Biochemist: The target is a CsbD-like protein from the Bacteroidota/Chlorobiota group: MNTNHNKAHEAFKITGDWKEQSKQLKEKFSQLKDSDLVLEKGKENELLGRLENKLSKSREEVIKILNNTQLS

The binder is an antibody Fv, numbered sequentially along each chain: VH: QVQLVQSGAEVKKPGASVKVSCKAFGYTFTDHKIHWVRQAPGQGLEWVGWIRPSSGITRYAQKFQGRVTMTRDTSISTAYMELSRLRSDDTAVYYCARLNFGYGGGLRVYWGQGTMVTVSS VL: DIQMTQSPSSVSASVGDRVTIACQASQSIIDFLNWYQQRPGKAPQLLIYKADSLQSGVPSRFSGSGSGTDFTLTINSLQPEDFATYYCQQLSELPSTFGGGTKLEIK

This is the structural model for those sequences.
């Protein structure tokens, strides 16, 4: 994608308790299944892609949804 | 019912530190973050940070980085906020809160009663 | 950081009036916005969450609308207990930030 956006443009990171965040996401979005919410270290982009597809939302919107759950 | 009860008012001199407590009742303390928000006299609300009681993980607004420390004691369901190197512009009411942050959180928003911290020479 | 610009900073109104308060975010926050009412000497109380959802126990004369960057709190048929200060808060990213407040005063 953006190859030369500042290298310091930070990749999305999940800094909260993913178990709790994923529980909250399932409560809010009935179309999400456990397989959509698998998070492996270093594979945050794959998670984001699954969520974009399942929620029919842009990358930016998905990131804001995830950040909101971290604030809860 | 859910309640957050804070420690009493504090008067401090510049350069000192203050530690405010927030005791949680009526829910499982480790299930929810505790946020800290302050309000200077006659001014608006300013977010200071949060702590996740289960892990002790914290996040602070950049303005307070290096001066604020948030901790908790899960055995007594109590969160703490300590602010060091106090200045007169730190005079404010400090609130702890469980805040609604979107999907499904509205039923779980509770505020402590506030703790007045006055910094004067 | 996302800046929240609230307008007006104060408004004078009479009981029975309709009052509208605006809040604008410096970038999209989707619908991650809360509205609070604060009476003097009291902690803020939640009125509206997720931009347009009414908190349990809040009178139906309060309503919220908007998404993206532009949000509105509306109070229909103002009551004496509604004279207070109102704040919006974005919950889209850290640090969470508040608008500067709107003081609603009796005319």
């Amino acid at each position: 994608m953006n190859t030369n956006h500042n290298k310091a443009h930070e990749a999305f990171k999940i800094t909260g308790d993913w178990k709790e965040q994923s529980k909250q996401l399932k409560e809010k979005f009935s179309q999400l299944k456990d397989s959509d919410l698998v998070l492996e270290k270093g594979k945050e982009n794959e998670l984001l892609g699954r969520l974009e597809n399942k929620l029919s939302k842009s990358r930016e919107e998905v990131i804001k949804i995830l950040n909101n759950t971290q604030l809860s | 019912q859910v309640q957050l009860v804070q420690s009493g008012a504090e008067v401090k001199k510049p350069g000192a530190s203050v530690k405010v407590s927030c005791k949680a009742f009526g829910y499982t303390f480790t299930d929810h973050k505790i946020h800290w928000v302050r309000q200077a006299p006659g001014q608006g609300l300013e977010w200071v940070g949060w702590i996740r009681p289960s892990s002790g993980i914290t996040r602070y607004a950049q303005k307070f980085q290096g001066r604020v420390t948030m901790t908790r004691d899960t055995s007594i369901s109590t969160a703490y906020m300590e602010l060091s190197r106090l200045r007169s512009d730190d005079t404010a009411v400090y609130y702890c809160a469980r805040l609604n942050f979107g999907y499904g959180g509205g039923l779980r928003v509770y505020w402590g009663q506030g703790t007045m911290v006055t910094v004067s020479s | 950081d996302i800046q929240m610009t609230q307008s007006p900073s104060s408004v004078s109104a009479s009981v029975g009036d309709r009052v509208t308060i605006a809040c604008q975010a410096s970038q999209s926050i989707i619908d991650f916005l809360n509205w609070y009412q604060q009476r003097p000497g009291k902690a803020p109380q939640l009125l509206i969450y997720k931009a347009d959802s009414l908190q349990s126990g809040v009178p139906s004369r309060f309503s919220g609308s908007g998404s993206g960057t532009d949000f509105t709190l509306t109070i229909n048929s103002l009551q004496p207990e509604d004279f207070a200060t109102y704040y919006c808060q974005q919950l889209s990213e850290l640090p969470s930030t508040f608008g500067g407040g709107t003081k609603l005063e009796i005319k």

How does it sit on the target?

Structural biologist: The predictions cannot place it with any confidence. Every structure and effect on binding I describe comes from computation, not from experiment.

Biochemist: The first mutant combines heavy-chain L99A in CDR-H3 with light-chain S96T in CDR-L3, neither old residue having contacts we can trust. Does the pair favour binding or disfavour it?

Structural biologist: It is predicted to favour it, and this becomes the parent sequence. A pose emerges, with light-chain T96 against target L71 and heavy-chain A99 grazing target L71 and S72. Alanine may make room while threonine adds a methyl for packing, but I cannot separate their effects.

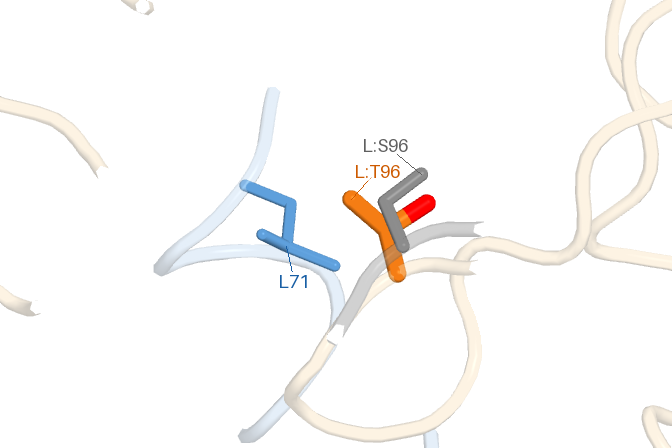
Light-chain S96T beside target L71, with the old side chain gray, the new one orange and the target blue. The close-ups each come from a single predicted structure, whose polar contacts are dashed; only those that persist from model to model count as bonds in the text.

Biochemist: Light-chain Q55, in CDR-L2, has no lasting target contact. Does the Q55E mutant hold on more tightly?

Structural biologist: Seemingly not; its predicted grip loosens greatly, and no reliable pose remains. The added negative charge might matter, but the contacts offer no explanation.

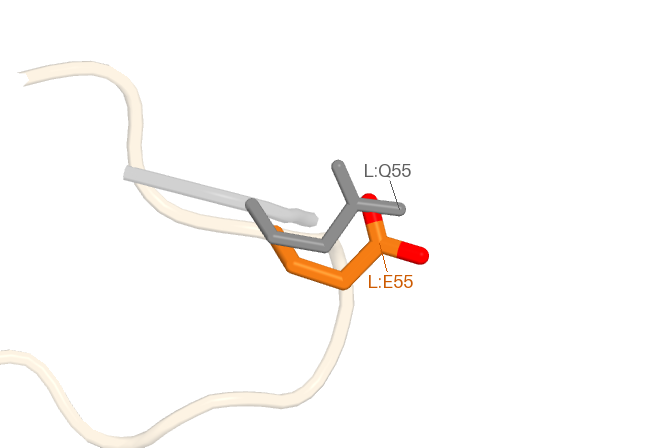
Light-chain Q55E laid onto the parent's pose, with no target residue near enough to draw.

Biochemist: Light-chain I30 rests on target E61 and K64, while light-chain L91 touches target L71 and hydrogen-bonds through its backbone to N68. Is I30Y with L91I bad news for binding?

Structural biologist: Yes, very bad news in the model, which can no longer place the binder. Tyrosine may crowd the target helix, or the beta-branched isoleucine may distort CDR-L3.

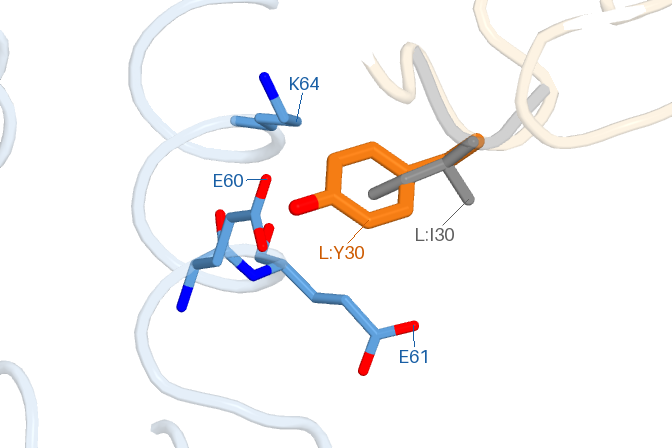
Light-chain I30Y laid onto the parent's pose, beside target E60, E61 and K64.

Biochemist: Take light-chain L91A instead, with light-chain E93I, where the glutamate just brushes target K64 and N67. Does that favour binding or disfavour it?

Structural biologist: Neither, it seems from the prediction, so the parent sequence stays. A91 keeps the backbone bond to target N68 but leaves L71, and I93 lies against target K64. Contacts also form elsewhere, including heavy-chain R59 with target K13, so gains and losses may cancel.

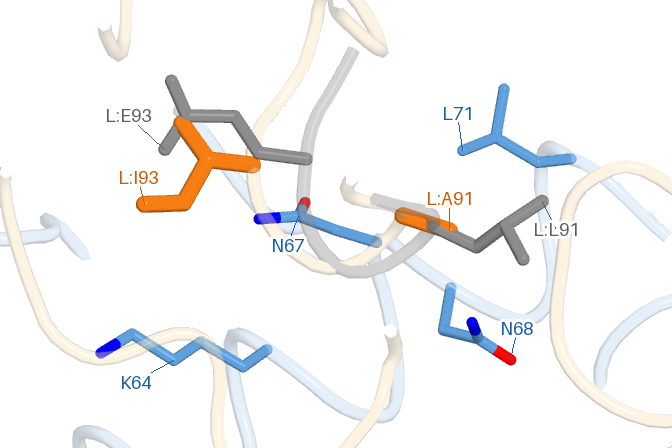
Light-chain L91A and E93I with target K64, N67, N68 and L71.

Biochemist: Heavy-chain R108, in CDR-H3, makes no consistent contact with the target. Does the R108F mutant hold on more tightly?

Structural biologist: Seemingly yes, as modelled, and the change joins the parent sequence. F108 makes no consistent contact either, but heavy-chain A99 settles against target S72, the heavy-chain G102 backbone bonds to that serine, and heavy-chain L107 meets target L71 as heavy-chain W47 leaves it. The benefit is probably indirect, through the loop's shape.

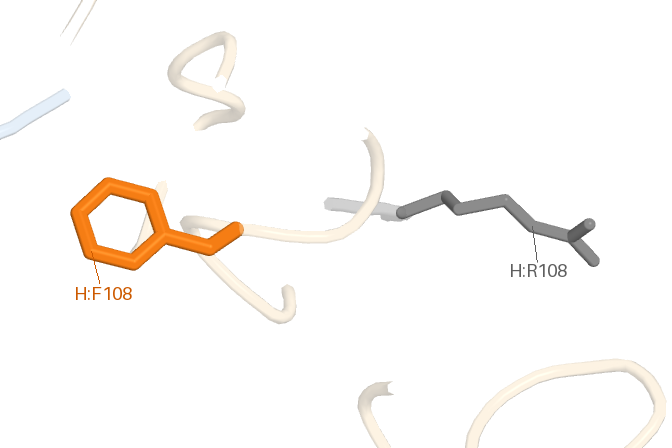
Heavy-chain R108F, with the earlier binder laid onto the mutant's pose and no target residue near enough to draw.

Biochemist: Heavy-chain F101 leans on target K28, and light-chain I30 still lies against target E61 and K64. Is F101Y with I30H bad news?

Structural biologist: Yes, predicted binding is far worse, with no dependable pose. Both changes put polar groups on nonpolar packing residues. Both mutants that replace I30 fare badly, though neither isolates it.

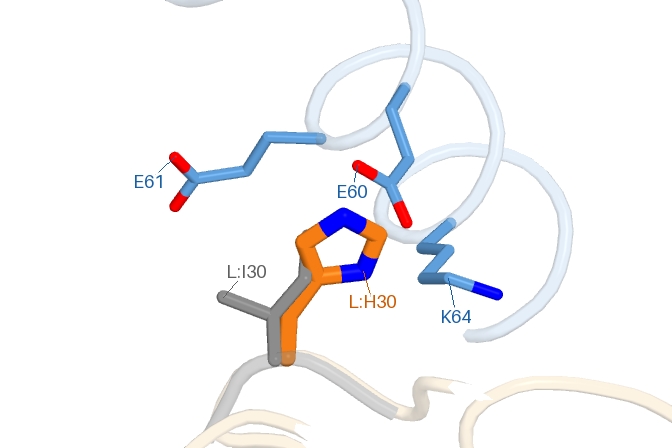
Light-chain I30H laid onto the parent's pose, near target E60, E61 and K64.

Biochemist: Heavy-chain K33, in CDR-H1, forms a salt bridge with target D17 and hydrogen-bonds to the target backbone at Q70 and S72. Does K33A favour binding or disfavour it?

Structural biologist: It disfavours it, by the calculation. A33 makes a backbone-to-backbone bond with target S72, and heavy-chain R52 takes over the bonds to target Q70 and S72. That apparently cannot replace a lysine tying two parts of the target together.

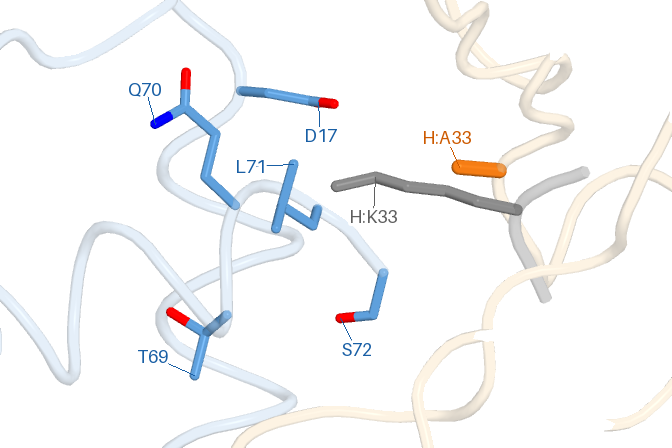
Heavy-chain K33A with target D17, T69, Q70, L71 and S72.

Biochemist: With threonine replacing that same bridging lysine, does heavy-chain K33T hold on more tightly?

Structural biologist: Seemingly not; its modelled grip loosens. T33 bonds to the backbone of target S72, but target D17 loses its salt bridges to both this position and heavy-chain R52. Together, the two mutants suggest that lysine's reach and charge matter.

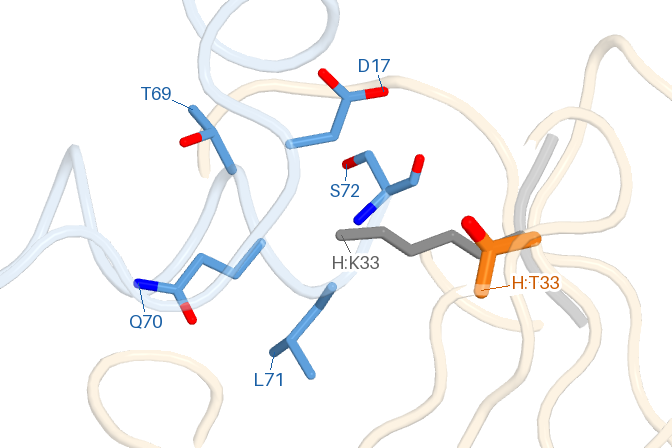
Heavy-chain K33T with target D17, T69, Q70, L71 and S72.

Biochemist: Heavy-chain L107 touches target L71. Light-chain S92 sits against target K64 and bonds through its backbone to N67. Is L107D with S92L bad news?

Structural biologist: Yes, very bad for predicted binding, and the pose becomes uncertain. A carboxylate beside a leucine is probably costly, and the bulkier residue at 92 may not fit. Either could be responsible.

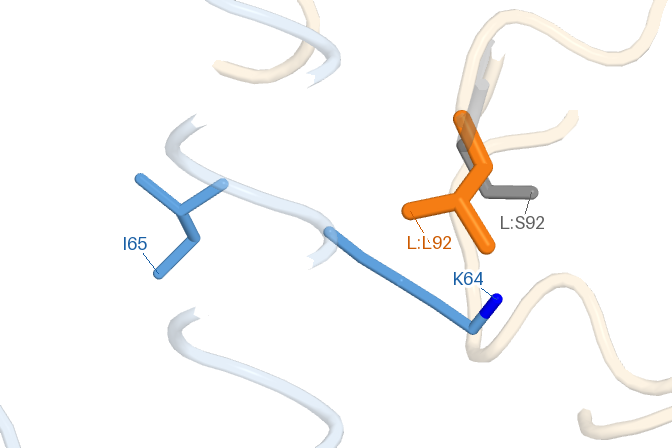
Light-chain S92L laid onto the parent's pose, beside target K64 and I65.

Biochemist: Back to heavy-chain F101, resting on target K28. Does F101W favour binding or disfavour it?

Structural biologist: It favours it in the model, and enters the parent sequence. W101 keeps target K28 and also reaches F29, T69 and S72, so the larger ring probably helps by spanning both helices. Elsewhere, heavy-chain W47 regains target L71, heavy-chain R52 bonds to target Q24, and heavy-chain I57 meets target D17.

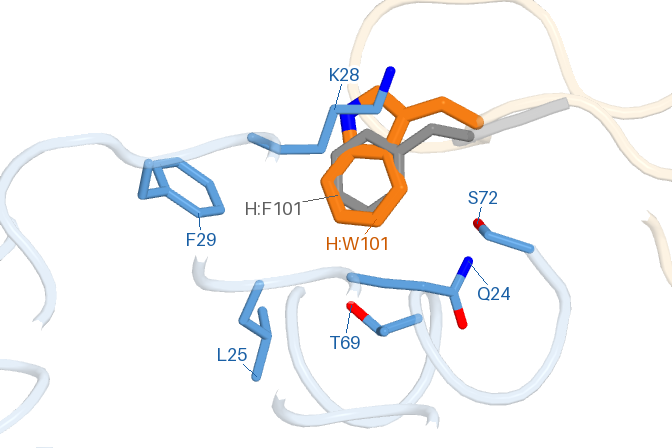
Heavy-chain F101W among target Q24, L25, K28, F29, T69 and S72.

Biochemist: Light-chain T96 lies against target L71. Does the T96E mutant hold on more tightly?

Structural biologist: Seemingly not; its computed grip weakens sharply, leaving no trustworthy pose. The likely problem is burying a charge against that hydrophobic leucine.

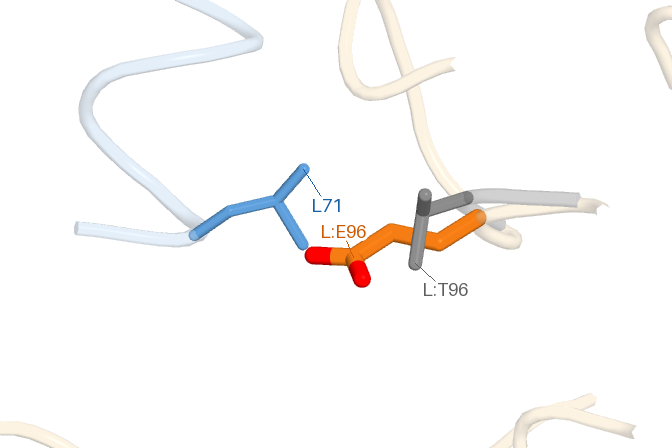
Light-chain T96E laid onto the parent's pose, beside target L71.

Biochemist: Heavy-chain R52, in CDR-H2, lies along target D17 and E20, with a salt bridge to D17 and a hydrogen bond to Q24. Is R52N bad news?

Structural biologist: Yes, a large predicted loss. N52 manages only a hydrogen bond to target D17, and heavy-chain W101 slides from target K28 toward K23 and Q24. A short, neutral amide probably serves this acidic patch poorly.

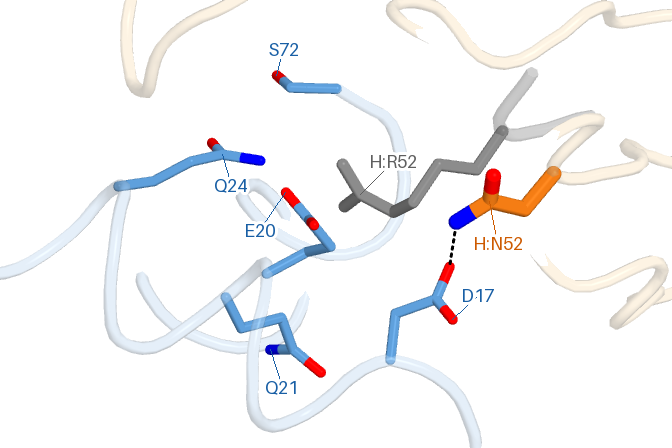
Heavy-chain R52N with target D17, E20, Q21, Q24 and S72.

Biochemist: Heavy-chain G102 bonds through its backbone to target S72. Does G102Y favour binding or disfavour it?

Structural biologist: It strongly disfavours it, as computed. Tyrosine reaches target N68, but the backbone bond goes, and heavy-chain W47, W50 and R52 each lose a contact. The loop may need glycine's small size or flexibility to seat itself.

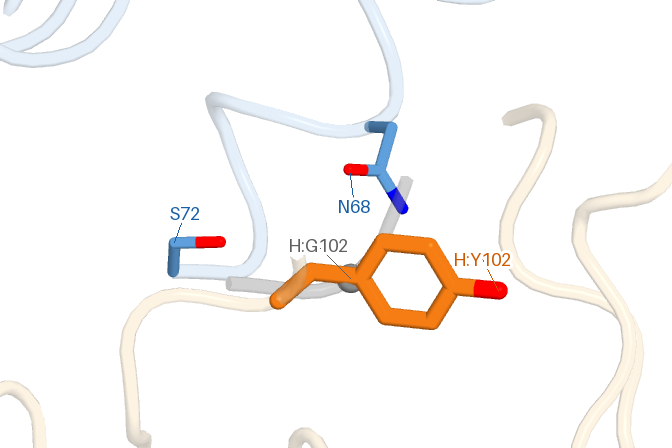
Heavy-chain G102Y with target N68 and S72.

Biochemist: Light-chain I29, in CDR-L1, only grazes target K64. Does the I29W mutant grip more tightly?

Structural biologist: Seemingly not; its predicted hold is far weaker. The binder adopts a different pose, with W29 just brushing target K57. Isoleucine may support the loop from within, where tryptophan would be too large.

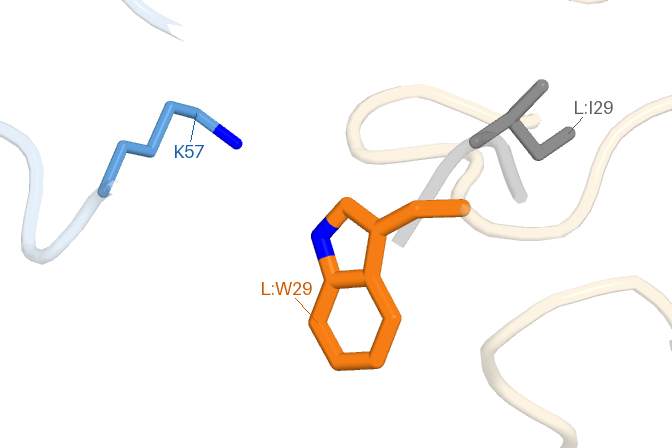
Light-chain I29W near target K57, with the earlier binder laid onto the mutant's pose.

Biochemist: Light-chain L91 now contacts the target only through its backbone bond to N68. Is L91S bad news?

Structural biologist: Yes, modelled binding falls steeply. The bond survives, but heavy-chain W101 loses target F29, and heavy-chain R52 and Y103 lose their bonds to target Q24 and K57, respectively. Since alanine is tolerated in the earlier pair, polarity may matter more than size, though the local contacts don't settle it.

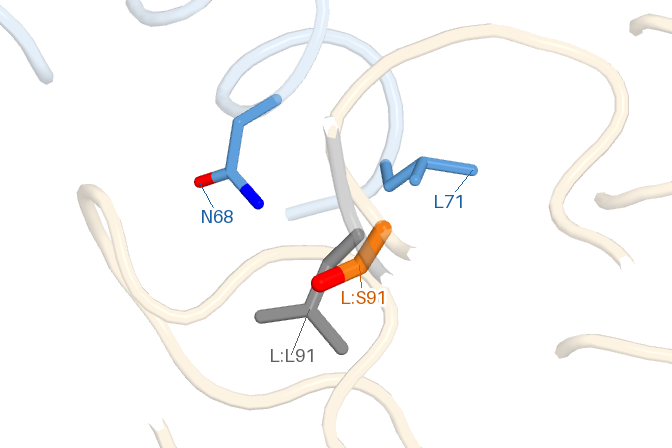
Light-chain L91S with target N68 and L71.

Biochemist: Light-chain F32 covers target E61, K64, I65 and N68. Does F32E favour binding or disfavour it?

Structural biologist: It heavily disfavours it in the prediction. E32 gains a salt bridge to target K64 and a hydrogen bond to N68, but the pose shifts and heavy-chain K33 loses its bridge to target D17. The new polar links apparently cannot replace a ring lying across the helix.

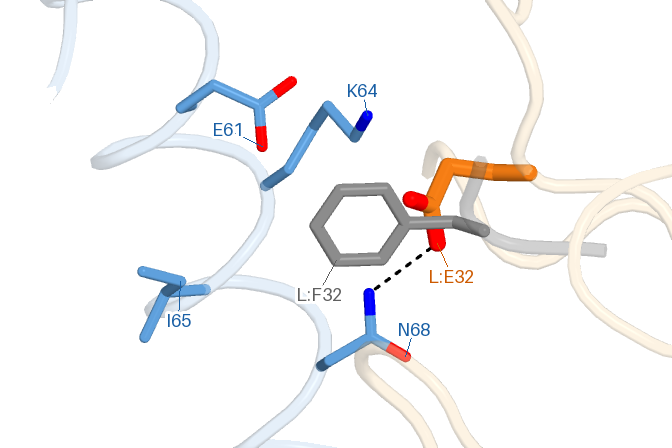
Light-chain F32E with target E61, K64, I65 and N68.

Biochemist: Heavy-chain I57 touches target D17, and light-chain L91 has its backbone bond to target N68. Does the mutant with I57L and L91V hold on more tightly?

Structural biologist: Seemingly not; its expected grip stays similar, and neither change is kept. Both positions retain their contacts. Heavy-chain G102 gains a backbone bond to target N68, while some packing around target D17 and L71 goes. These hydrophobic swaps seem tolerable together.

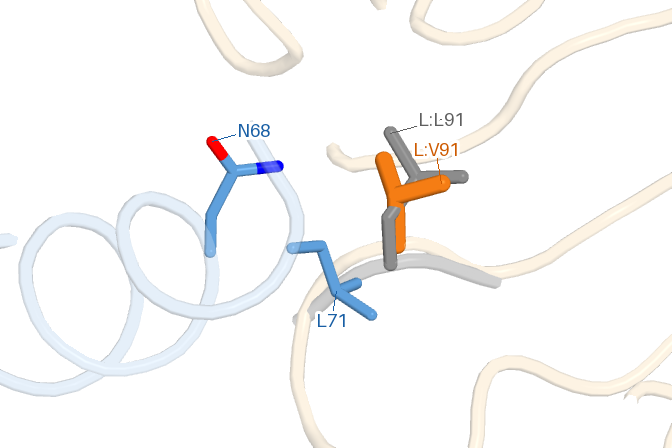
Light-chain L91V with target N68 and L71.

Biochemist: Which design comes out best overall?

Structural biologist: The one carrying heavy-chain L99A, F101W and R108F with light-chain S96T: VH: QVQLVQSGAEVKKPGASVKVSCKAFGYTFTDHKIHWVRQAPGQGLEWVGWIRPSSGITRYAQKFQGRVTMTRDTSISTAYMELSRLRSDDTAVYYCARANWGYGGGLFVYWGQGTMVTVSS VL: DIQMTQSPSSVSASVGDRVTIACQASQSIIDFLNWYQQRPGKAPQLLIYKADSLQSGVPSRFSGSGSGTDFTLTINSLQPEDFATYYCQQLSELPTTFGGGTKLEIK

Its predicted binding is far better than the starting design's, although confidence in the interface is only moderate.

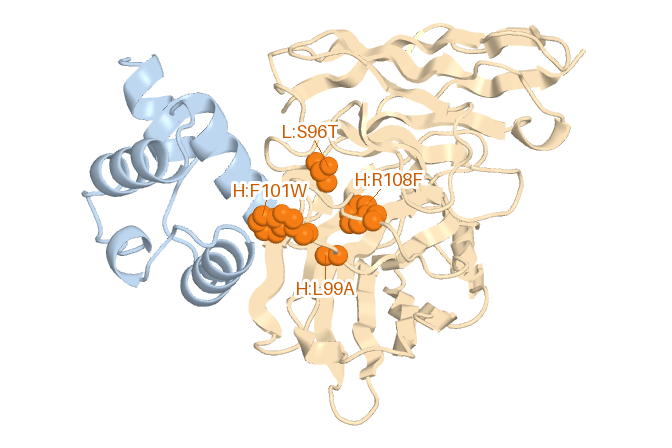
The whole final complex, with the target pale blue, the binder pale orange and the side chains that differ from the start as orange spheres.

Biochemist: So what does this target want from a binder?

Structural biologist: The predictions favour long, positive side chains at heavy-chain 33 and 52, facing target D17. They favour an uncharged pocket for target L71, lined by heavy-chain H35, W47 and L107 and light-chain L94 and T96. Broad rings suit the helical surfaces: heavy-chain W101 over target K28, F29 and T69, and light-chain F32, alongside I30, over the stretch around target K64.

Next to target S72, they favour glycine at heavy-chain 102 and perhaps alanine at 99, while phenylalanine at heavy-chain 108 seems to help indirectly. Light-chain 91 appears best kept nonpolar.

They argue against negative charge near target L71 or at light-chain 55, against bulky rings at heavy-chain 102 or light-chain 29, and against trading the packing of light-chain F32 for a salt bridge.